The starting design was an antibody Fv, a paired heavy-chain and light-chain variable domain, set against the ligand-binding domain of an AsnC/Lrp transcription regulator.

Target sequence: MKACVLLRCRPGTYREVVKKVESMIDVKTVFPSLGRWEVVLKIEANNIRGLANAIRRLRAIEEIEFSETLIELPGAG

Starting design: VH: EVQLVESGGSVVQPGRALRLSCAASGITFSDDKSYWVRQAPGKGLEWLGVIRDNDDRAYYADSVKGRFTISRDNSKNTLYLQMNSLRIEDTAVYYCAKPDDYDDDDDGYMVVWGQGTTVTVSS VL: QSVLTQPRSVSGSPGQSVTISCTGTSSGKRGLVDVSWYQQHPGKAPKFMIYDASKRASGVPDRFSGSKSGNTASLIISGLQAEDEADYYCSSYAPGTGHVFGGGTQLTVL

Modelled complex:
């Protein structure tokens, strides 16, 4: 089960956020972006509860001001 | 029956290397994250690192980063800990742990533990 | 070393209640994340007891409970029994570091 997470960071902190999320066990890819969202990442877990655990861990990062999660539609192929 | 069994612990001199194994039965390493934890004599538990369920990437505690490597062989259902440049402070009982395949609610936690294997680093 | 602080020891009489605290660093404004508790009897592997701060693992008696408020988690053991005499460890997840264990608390039942 996959999700795309969009992060907005405290000004000047996106590189610290990238370092922290790159070391997180559920994170597949991470890249900084221009626009409303400063960091975009993909997470992958066995089930919805595993995704929820990963998102909860992301939210422990103090430099993240706002996040939005887009969960893959299961079985859409 | 779910079981994790660590092996490979021994007495070694400082600066040497040692490889620990953790064999699983009733559960698989390829489906879940897997953890190494150690406990020095008379001390508490210390988390060492994790290997991911979707690839072979691993993440380490600062105390062992650069010296220890976690890997797994899915065809043998076995988790490994390669320990290089061993120090006296690495003396400990080493445990492997992983989530339980039967309970999705506790995913990402150290649910099932082995009984441990002892590493002693002394001159 | 561990960034989670636990009392070194606690004690209680059979039938009484005890609380074991687990406190993170004061700089963490988001509070503790993914709190879990482990019981360890001498010479044995740790046993998974509590997860997500307050959920009991399968087979754990309901006299074991947990809670969290901000940067402090608590394990509460009511109706103490002799078999509860063990070491107890909390754990939490720290982004950028991984999982962290507290230093452990020795529970004595008198």
């Amino acid at each position: 089960m996959k999700a795309c997470v969009l992060l907005r960071c405290r000004p000047g902190t996106y590189r610290e956020v990238v370092k922290k999320v790159e070391s997180m066990i559920d994170v597949k890819t991470v890249f900084p972006s221009l626009g409303r969202w400063e960091v975009v990442l993909k997470i992958e877990a066995n089930n919805i509860r595993g995704l929820a655990n990963a998102i909860r861990r992301l939210r422990a990062i103090e430099e993240i001001e706002f996040s939005e999660t887009l969960i893959e539609l299961p079985g859409a192929g | 029956e779910v079981q994790l069994v660590e092996s490979g612990g021994s007495v070694v001199q400082p600066g040497r290397a040692l490889r620990l194994s953790c064999a699983a039965s009733g559960i698989t390493f390829s489906d879940d994250k897997s953890y190494w934890v150690r406990q020095a004599p008379g001390k508490g538990l210390e988390w060492l690192g994790v290997i991911r369920d979707n690839d072979d990437r691993a993440y380490y505690a600062d105390s062992v980063k650069g010296r220890f490597t976690i890997s797994r062989d899915n065809s043998k259902n076995t988790l490994y800990l390669q320990m290089n440049s061993l120090r006296i402070e690495d003396t400990a009982v080493y445990y492997c742990a992983k989530p339980d395949d039967y309970d999705d609610d506790d995913d990402g936690y150290m649910v099932v533990w082995g009984q441990g294997t002892t590493v002693t680093v002394s001159s | 070393q561990s960034v989670l602080t636990q009392p070194r020891s606690v004690s209680g009489s059979p039938g009484q209640s005890v609380t074991i605290s687990c406190t993170g660093t004061s700089s963490g404004k988001r509070g503790l994340v993914d709190v879990s508790w482990y019981q360890q009897h001498p010479g044995k592997a740790p046993k998974f007891m509590i997860y997500d701060a307050s959920k009991r693992a399968s087979g754990v008696p309901d006299r074991f409970s947990g809670s969290k408020s901000g940067n402090t988690a608590s394990l509460i053991i009511s109706g103490l029994q002799a078999e509860d005499e063990a070491d107890y460890y909390c754990s939490s997840y720290a982004p950028g570091t991984g999982h962290v264990f507290g230093g452990g608390t020795q529970l004595t039942v008198l």

None of these binders was made or tested, and all structures and binding effects are predictions. Numbering is sequential along each chain.

The heavy chain covered a target loop, with heavy-chain K33, V50, R52 and Y59 gathered around target I25. Heavy-chain K33 and D55 formed salt bridges with target D26 and K28, respectively, while CDR-H3 reached target N47 and the helix carrying R49, N53 and R57. The light chain lay further along that helix. Light-chain D34 paired with target R56 and R57, light-chain Y93 and H99 also met target R57, and light-chain R30 and P95 lay against target A60. This design was the first lead.

## Variant 1

With heavy-chain D104E and light-chain K29P, the binder was predicted to bind about as tightly as before. The longer glutamate lost the aspartate's hydrogen bond to target N47. The proline gave up contact with target E62 but removed a positive charge near target R10. Losses and gains may have cancelled, and neither substitution was kept.

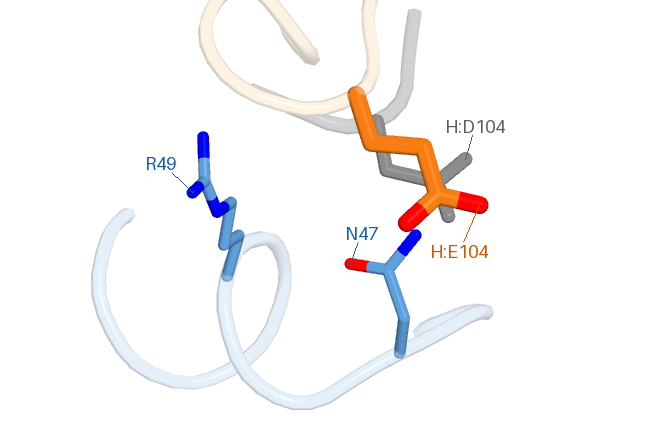
Heavy-chain D104E near target N47 and R49, with the old side chain gray, the new one orange and target residues blue. Each close-up shows one of several predicted models, with close polar atoms joined by dashes; the text follows the consensus of the predictions, so the two can differ.

## Variant 2

Light-chain R30Y/Y93Q likely made a poorer binder than the current lead. The arginine had hydrogen-bonded to the backbone of target R59 and I64, and the original tyrosine had rested against target R57. The variant could not be placed reliably, so its contacts were unknown and neither substitution could be singled out. Both were dropped.

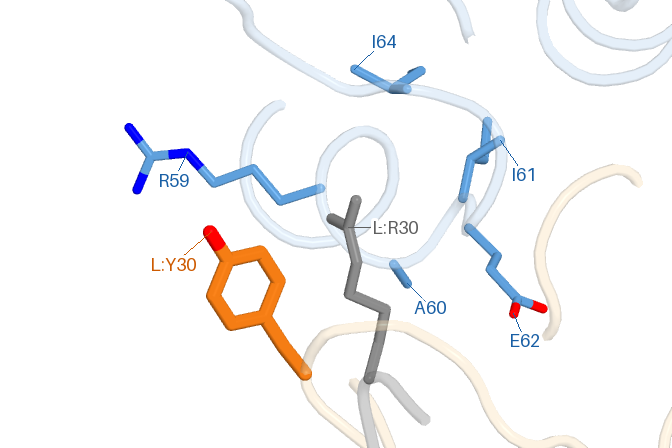
Light-chain R30Y with target R59, A60, I61, E62 and I64.

## Variant 3

In the presence of light-chain G96A, predicted binding was diminished, and the glycine stayed. This CDR-L3 residue had only grazed target K20 and S23, yet adding a methyl group left the complex without a dependable model. Glycine can adopt backbone angles that other residues resist, and the loop may have needed that freedom.

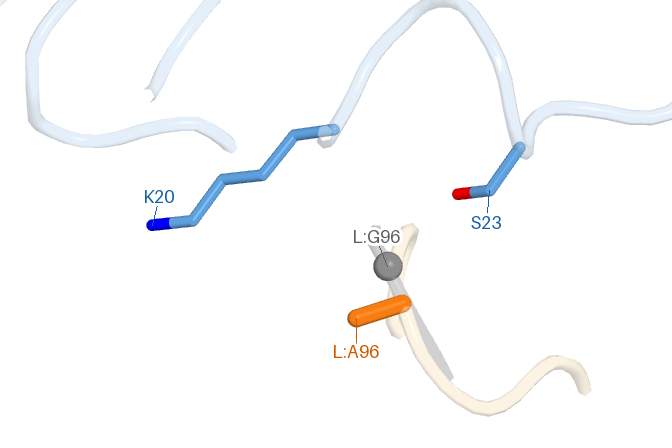
Light-chain G96A beside target K20 and S23.

## Variant 4

Light-chain Y93F, placed in the current lead, seemed favorable to predicted binding and was carried forward. The ring stayed against target R57 and now also reached target M24, while light-chain P95 gained contact with target K20. Removing the hydroxyl plausibly let the ring settle beside the nonpolar methionine without burying a polar group.

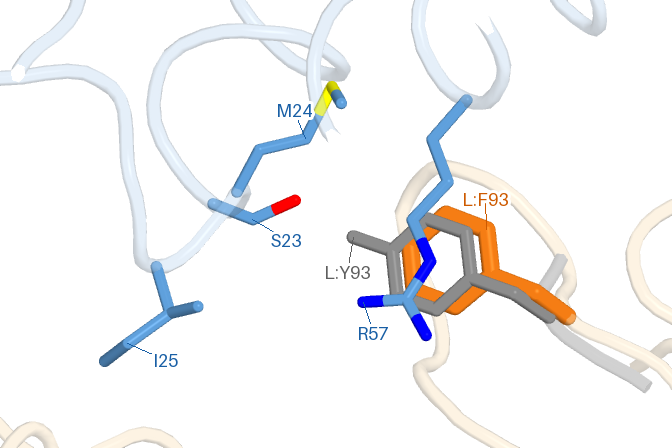
Light-chain Y93F with target S23, M24, I25 and R57.

## Variant 5

Heavy-chain D105L/G108H probably gave a better binder, and the pair joined the lead. The glycine had offered only a backbone hydrogen bond to target R57. Histidine, whose ring can both donate and accept, hydrogen-bonded to target D26 and R57 and lay against target N53 and R57. Heavy-chain position 105 only brushed target R49 in this lead, before and after. The histidine offered the more visible explanation, but it was not tried alone.

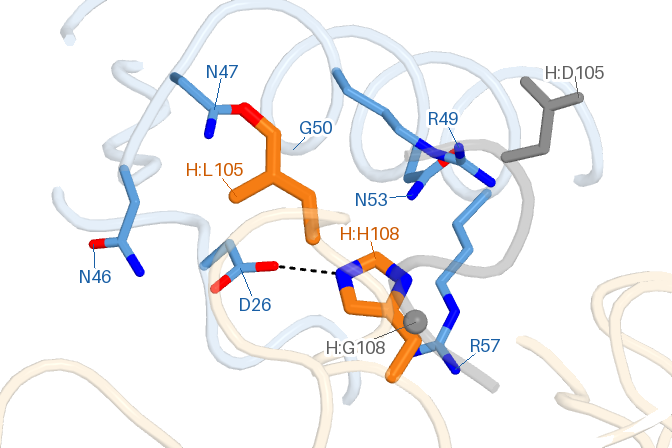
Heavy-chain G108H and D105L with target D26, N46, N47, R49, G50, N53 and R57.

## Variant 6

Light-chain T97D greatly weakened the predicted interaction and was discarded. The threonine had made only glancing contact with target S23, and the aspartate made none that lasted. Elsewhere, heavy-chain H108 lost its hydrogen bond to target D26. These changes hardly explained so large a drop, though the new charge may have disturbed CDR-L3.

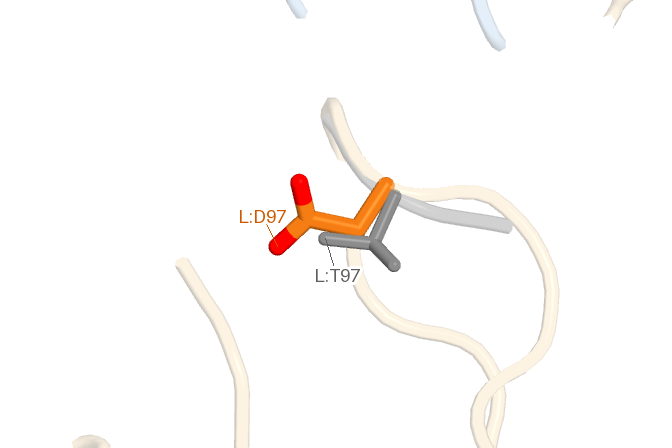
Light-chain T97D, with no target residue close enough to be drawn.

## Variant 7

With light-chain G28N/A94V/H99S, the binder was predicted to hold the target more tightly, and all three were kept. The asparagine and valine had no persistent target contact, and the serine gave up the histidine's hydrogen bond to target R57. Light-chain R30 did gain a hydrogen bond to the backbone of target E62, but the contacts left the improvement largely unexplained.

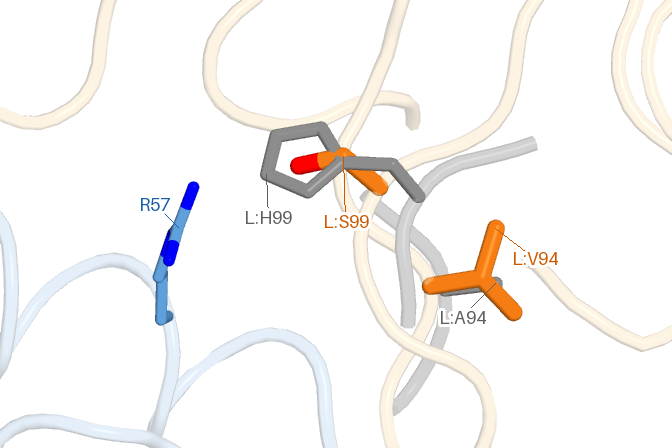
Light-chain H99S and A94V with target R57.

## Variant 8

Light-chain P95T/G96Y likely made a far poorer binder, and the lead was unchanged. The proline had fitted against target K20, A60 and I61, and the glycine backbone had by now formed a hydrogen bond to target S23. No trustworthy arrangement emerged for the variant. Replacing a rigid proline and a flexible glycine together could well have reshaped the turn.

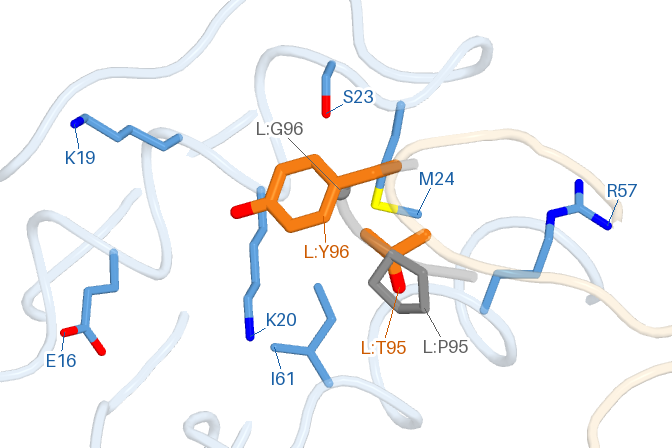
Light-chain G96Y and P95T with target E16, K19, K20, S23, M24, R57 and I61.

## Variant 9

In the presence of heavy-chain Y59D and light-chain G96R, predicted binding fell, so neither was retained. The arginine formed a salt bridge with target E16 and lay along target K19 and K20, but the glycine's hydrogen bond to target S23 was gone. The aspartate only skimmed that serine, where the tyrosine had rested against it. A new salt bridge thus did not guarantee a better design.

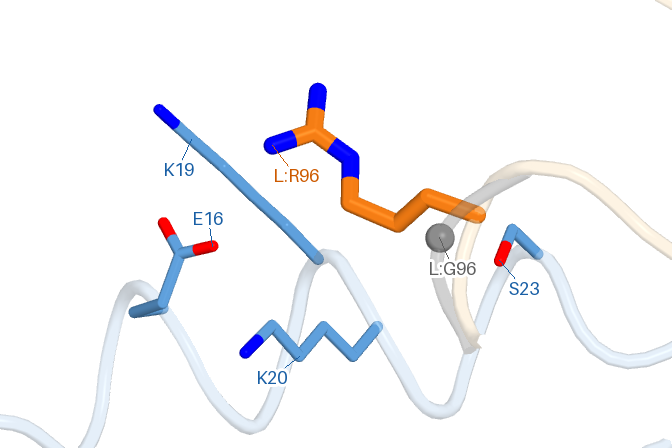
Light-chain G96R with target E16, K19, K20 and S23.

## Variant 10

Light-chain G96D, placed in the current lead, seemed strongly unfavorable to predicted binding and was set aside. An acid might be expected to suit nearby target K19 and K20, but it touched K20 without forming a salt bridge. The backbone hydrogen bond to target S23 disappeared, and light-chain P95 lost contact with target K20. Local shape apparently mattered more than charge.

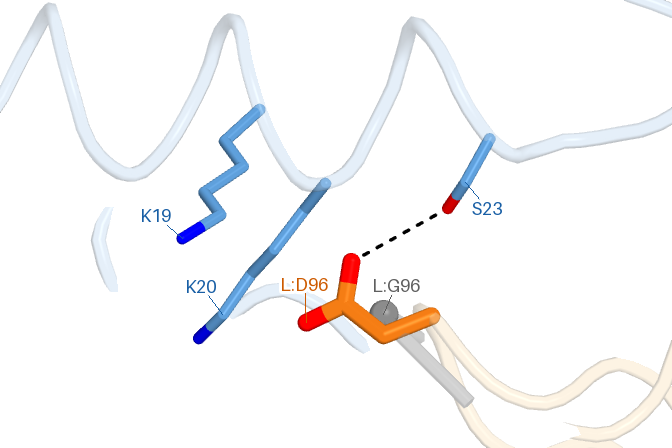
Light-chain G96D beside target K19, K20 and S23.

## Variant 11

Heavy-chain Y59T/D104K was probably a neutral change for binding and was not adopted. Threonine preserved the contact with target S23 and added one with target I25, suggesting that an aromatic ring was not essential there. The lysine, like the aspartate in this lead, only grazed target R49, which may be why reversing the charge had no evident cost.

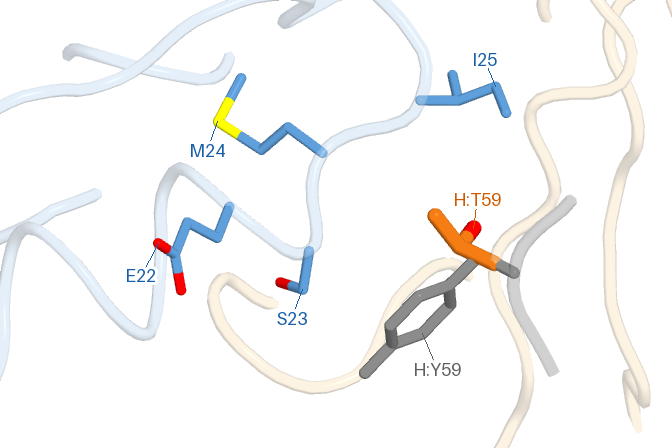
Heavy-chain Y59T with target E22, S23, M24 and I25.

## Variant 12

Light-chain G96L sharply weakened the predicted interaction, and glycine again remained. The leucine kept the backbone hydrogen bond to target S23 and added contacts with target K19 and K20, so lost contacts could not explain the result. With alanine and aspartate also faring poorly on their own, the likeliest inference was that any side chain strained or crowded this turn.

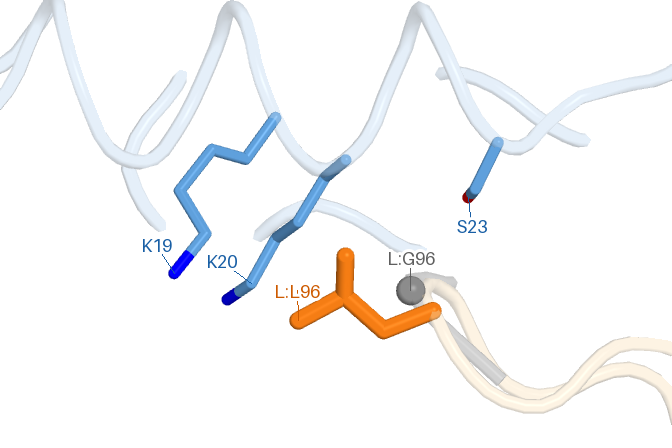
Light-chain G96L beside target K19, K20 and S23.

## Variant 13

With heavy-chain D106T/H108G and light-chain K29P, predicted binding stayed about level, and the lead stood. The threonine lost the aspartate's contacts with target R49 and N53, and the glycine gave up the histidine's hydrogen bond to target D26. Possibly in compensation, the proline settled against target E62, heavy-chain D104 hydrogen-bonded to target N47, and heavy-chain L105 met target R49. The histidine was evidently dispensable in this combination.

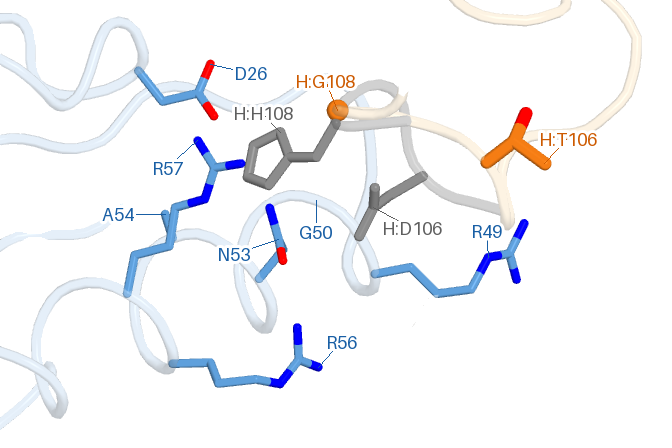
Heavy-chain H108G and D106T with target D26, R49, G50, N53, A54, R56 and R57.

## Variant 14

Heavy-chain D106L with light-chain G31A likely made a better binder, and this became the current lead. The leucine left the aspartate's contacts with target R49 and N53 behind, while the alanine came lightly against target R59 and A60. Elsewhere, heavy-chain D107 gained a hydrogen bond to target N53, and heavy-chain R57 met target K28. The benefit may have come indirectly, through the loops repositioning.

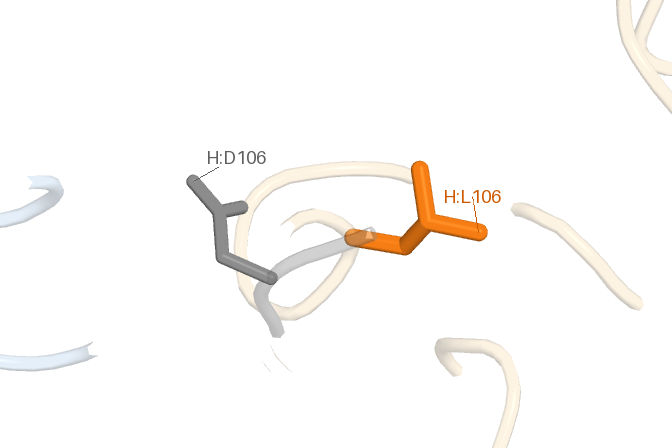
Heavy-chain D106L, with the old binder laid onto the new pose and no target residue close enough to be drawn.

## Variant 15

In the presence of heavy-chain K33Y/L105D, modelled binding was diminished, and both were rejected. Tyrosine still touched target I25 but replaced the salt bridge to target D26 with a hydrogen bond. The aspartate gained a salt bridge to target R49, while heavy-chain D107 and H108 lost their hydrogen bonds to target N53 and D26, respectively. The new ion pair apparently did not repay these losses.

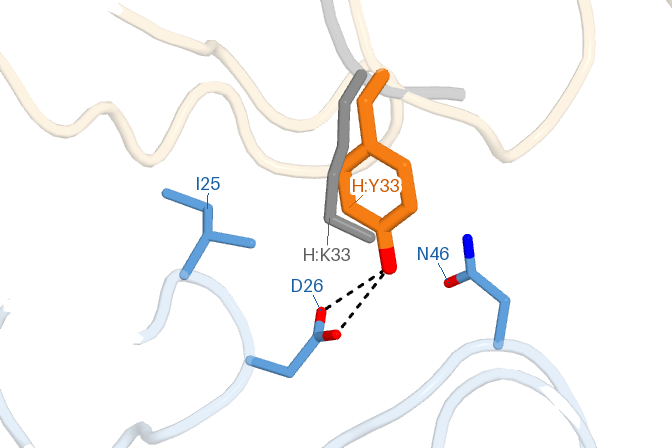
Heavy-chain K33Y with target I25, D26 and N46.

## Variant 16

Heavy-chain D31W/K33R with light-chain V94F seemed unfavorable to predicted binding and was not carried forward. The tryptophan lost a backbone hydrogen bond to target N46, and the phenylalanine, like the valine, only brushed target S23. The arginine kept the salt bridge to target D26 but brought its charge close to target R57, and heavy-chain H108 again lost its bond to target D26. Lysine may have fitted better, though this variant did not isolate it.

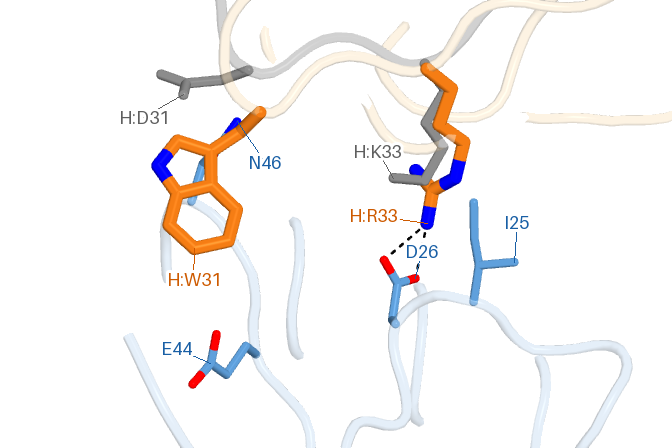
Heavy-chain K33R and D31W with target I25, D26, E44 and N46.

## Variant 17

Heavy-chain V50W probably gave a much worse binder, so valine stayed. The valine had touched only target I25, whereas tryptophan spread across target S23, M24 and I25 and hydrogen-bonded to the serine's backbone. However, the salt bridges from heavy-chain R52 to target D26 and from heavy-chain D55 to target K28 both broke. The bulky ring seemed to win its contacts by displacing its neighbors.

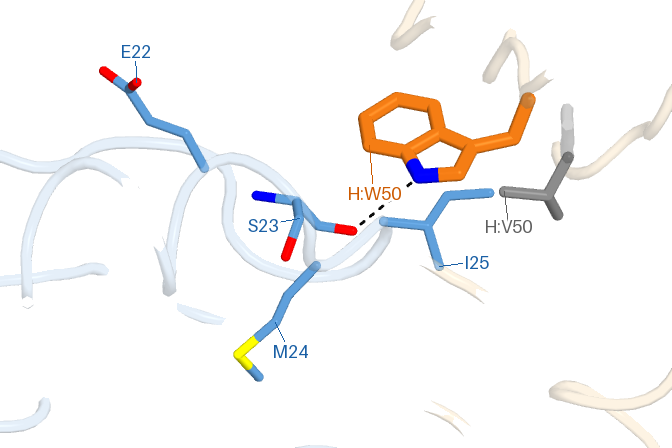
Heavy-chain V50W with target E22, S23, M24 and I25.

## Variant 18

Light-chain R30Y/P95K/G96R greatly weakened the predicted interaction and was discarded. It replaced the residues that had met target A60, I61 and E62 on one side and target K20 and S23 on the other. The resulting complex was too uncertain to read contacts from. Losing the glycine might have been enough, but the effects could not be separated.

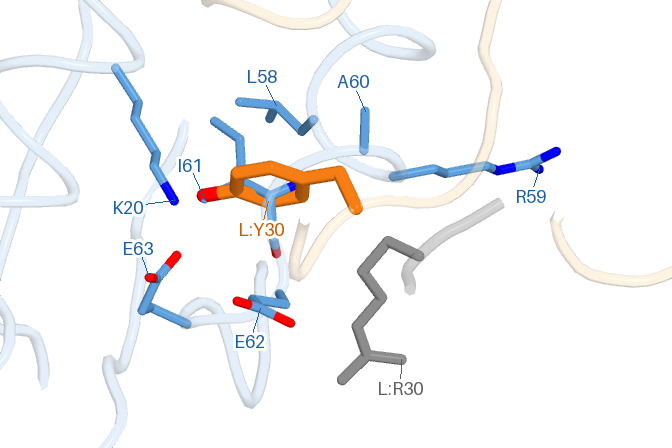
Light-chain R30Y, with the variant laid onto the earlier design's pose, near target K20, L58, R59, A60, I61, E62 and E63.

## The final design and what the target wants

The best design overall was variant 14, carrying heavy-chain D105L/D106L/G108H and light-chain G28N/G31A/Y93F/A94V/H99S. It was predicted to bind far better than the start, with a confidently modelled interface.

Final design: VH: EVQLVESGGSVVQPGRALRLSCAASGITFSDDKSYWVRQAPGKGLEWLGVIRDNDDRAYYADSVKGRFTISRDNSKNTLYLQMNSLRIEDTAVYYCAKPDDYDDLLDHYMVVWGQGTTVTVSS VL: QSVLTQPRSVSGSPGQSVTISCTGTSSNKRALVDVSWYQQHPGKAPKFMIYDASKRASGVPDRFSGSKSGNTASLIISGLQAEDEADYYCSSFVPGTGSVFGGGTQLTVL

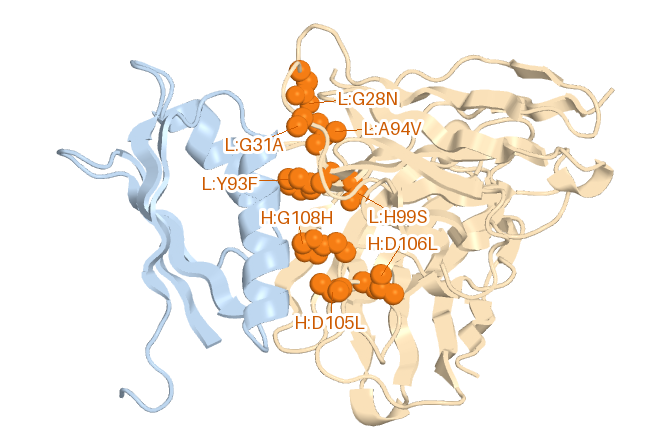
The whole final complex, with the target pale blue, the binder pale orange and side chains that differ from the start as orange spheres.

Around target I25, D26 and K28, the predictions favored a compact nonpolar residue at heavy-chain V50, flanked by complementary charges: heavy-chain K33 and R52 for target D26, and heavy-chain D55 for target K28. At target R57, they favored a hydroxyl-free ring at light-chain F93, which also reached target M24, alongside the acidic light-chain D34. Heavy-chain H108 linked target D26 and R57, although its individual value remained uncertain.

Against target K20, S23, A60 and I61, the predictions favored keeping light-chain P95 and especially G96, since every variant that replaced the glycine fared worse. Light-chain R30, beside target A60 and E62, also looked worth keeping, though it was never changed alone. Heavy-chain positions 59 and 104 to 106 appeared more forgiving.

The changes to avoid were a side chain at light-chain 96, an aspartate at light-chain 97 and a bulky ring at heavy-chain 50. Overall, the predictions favored preserving loop shape and the existing charge pairs over adding contacts that disturbed them.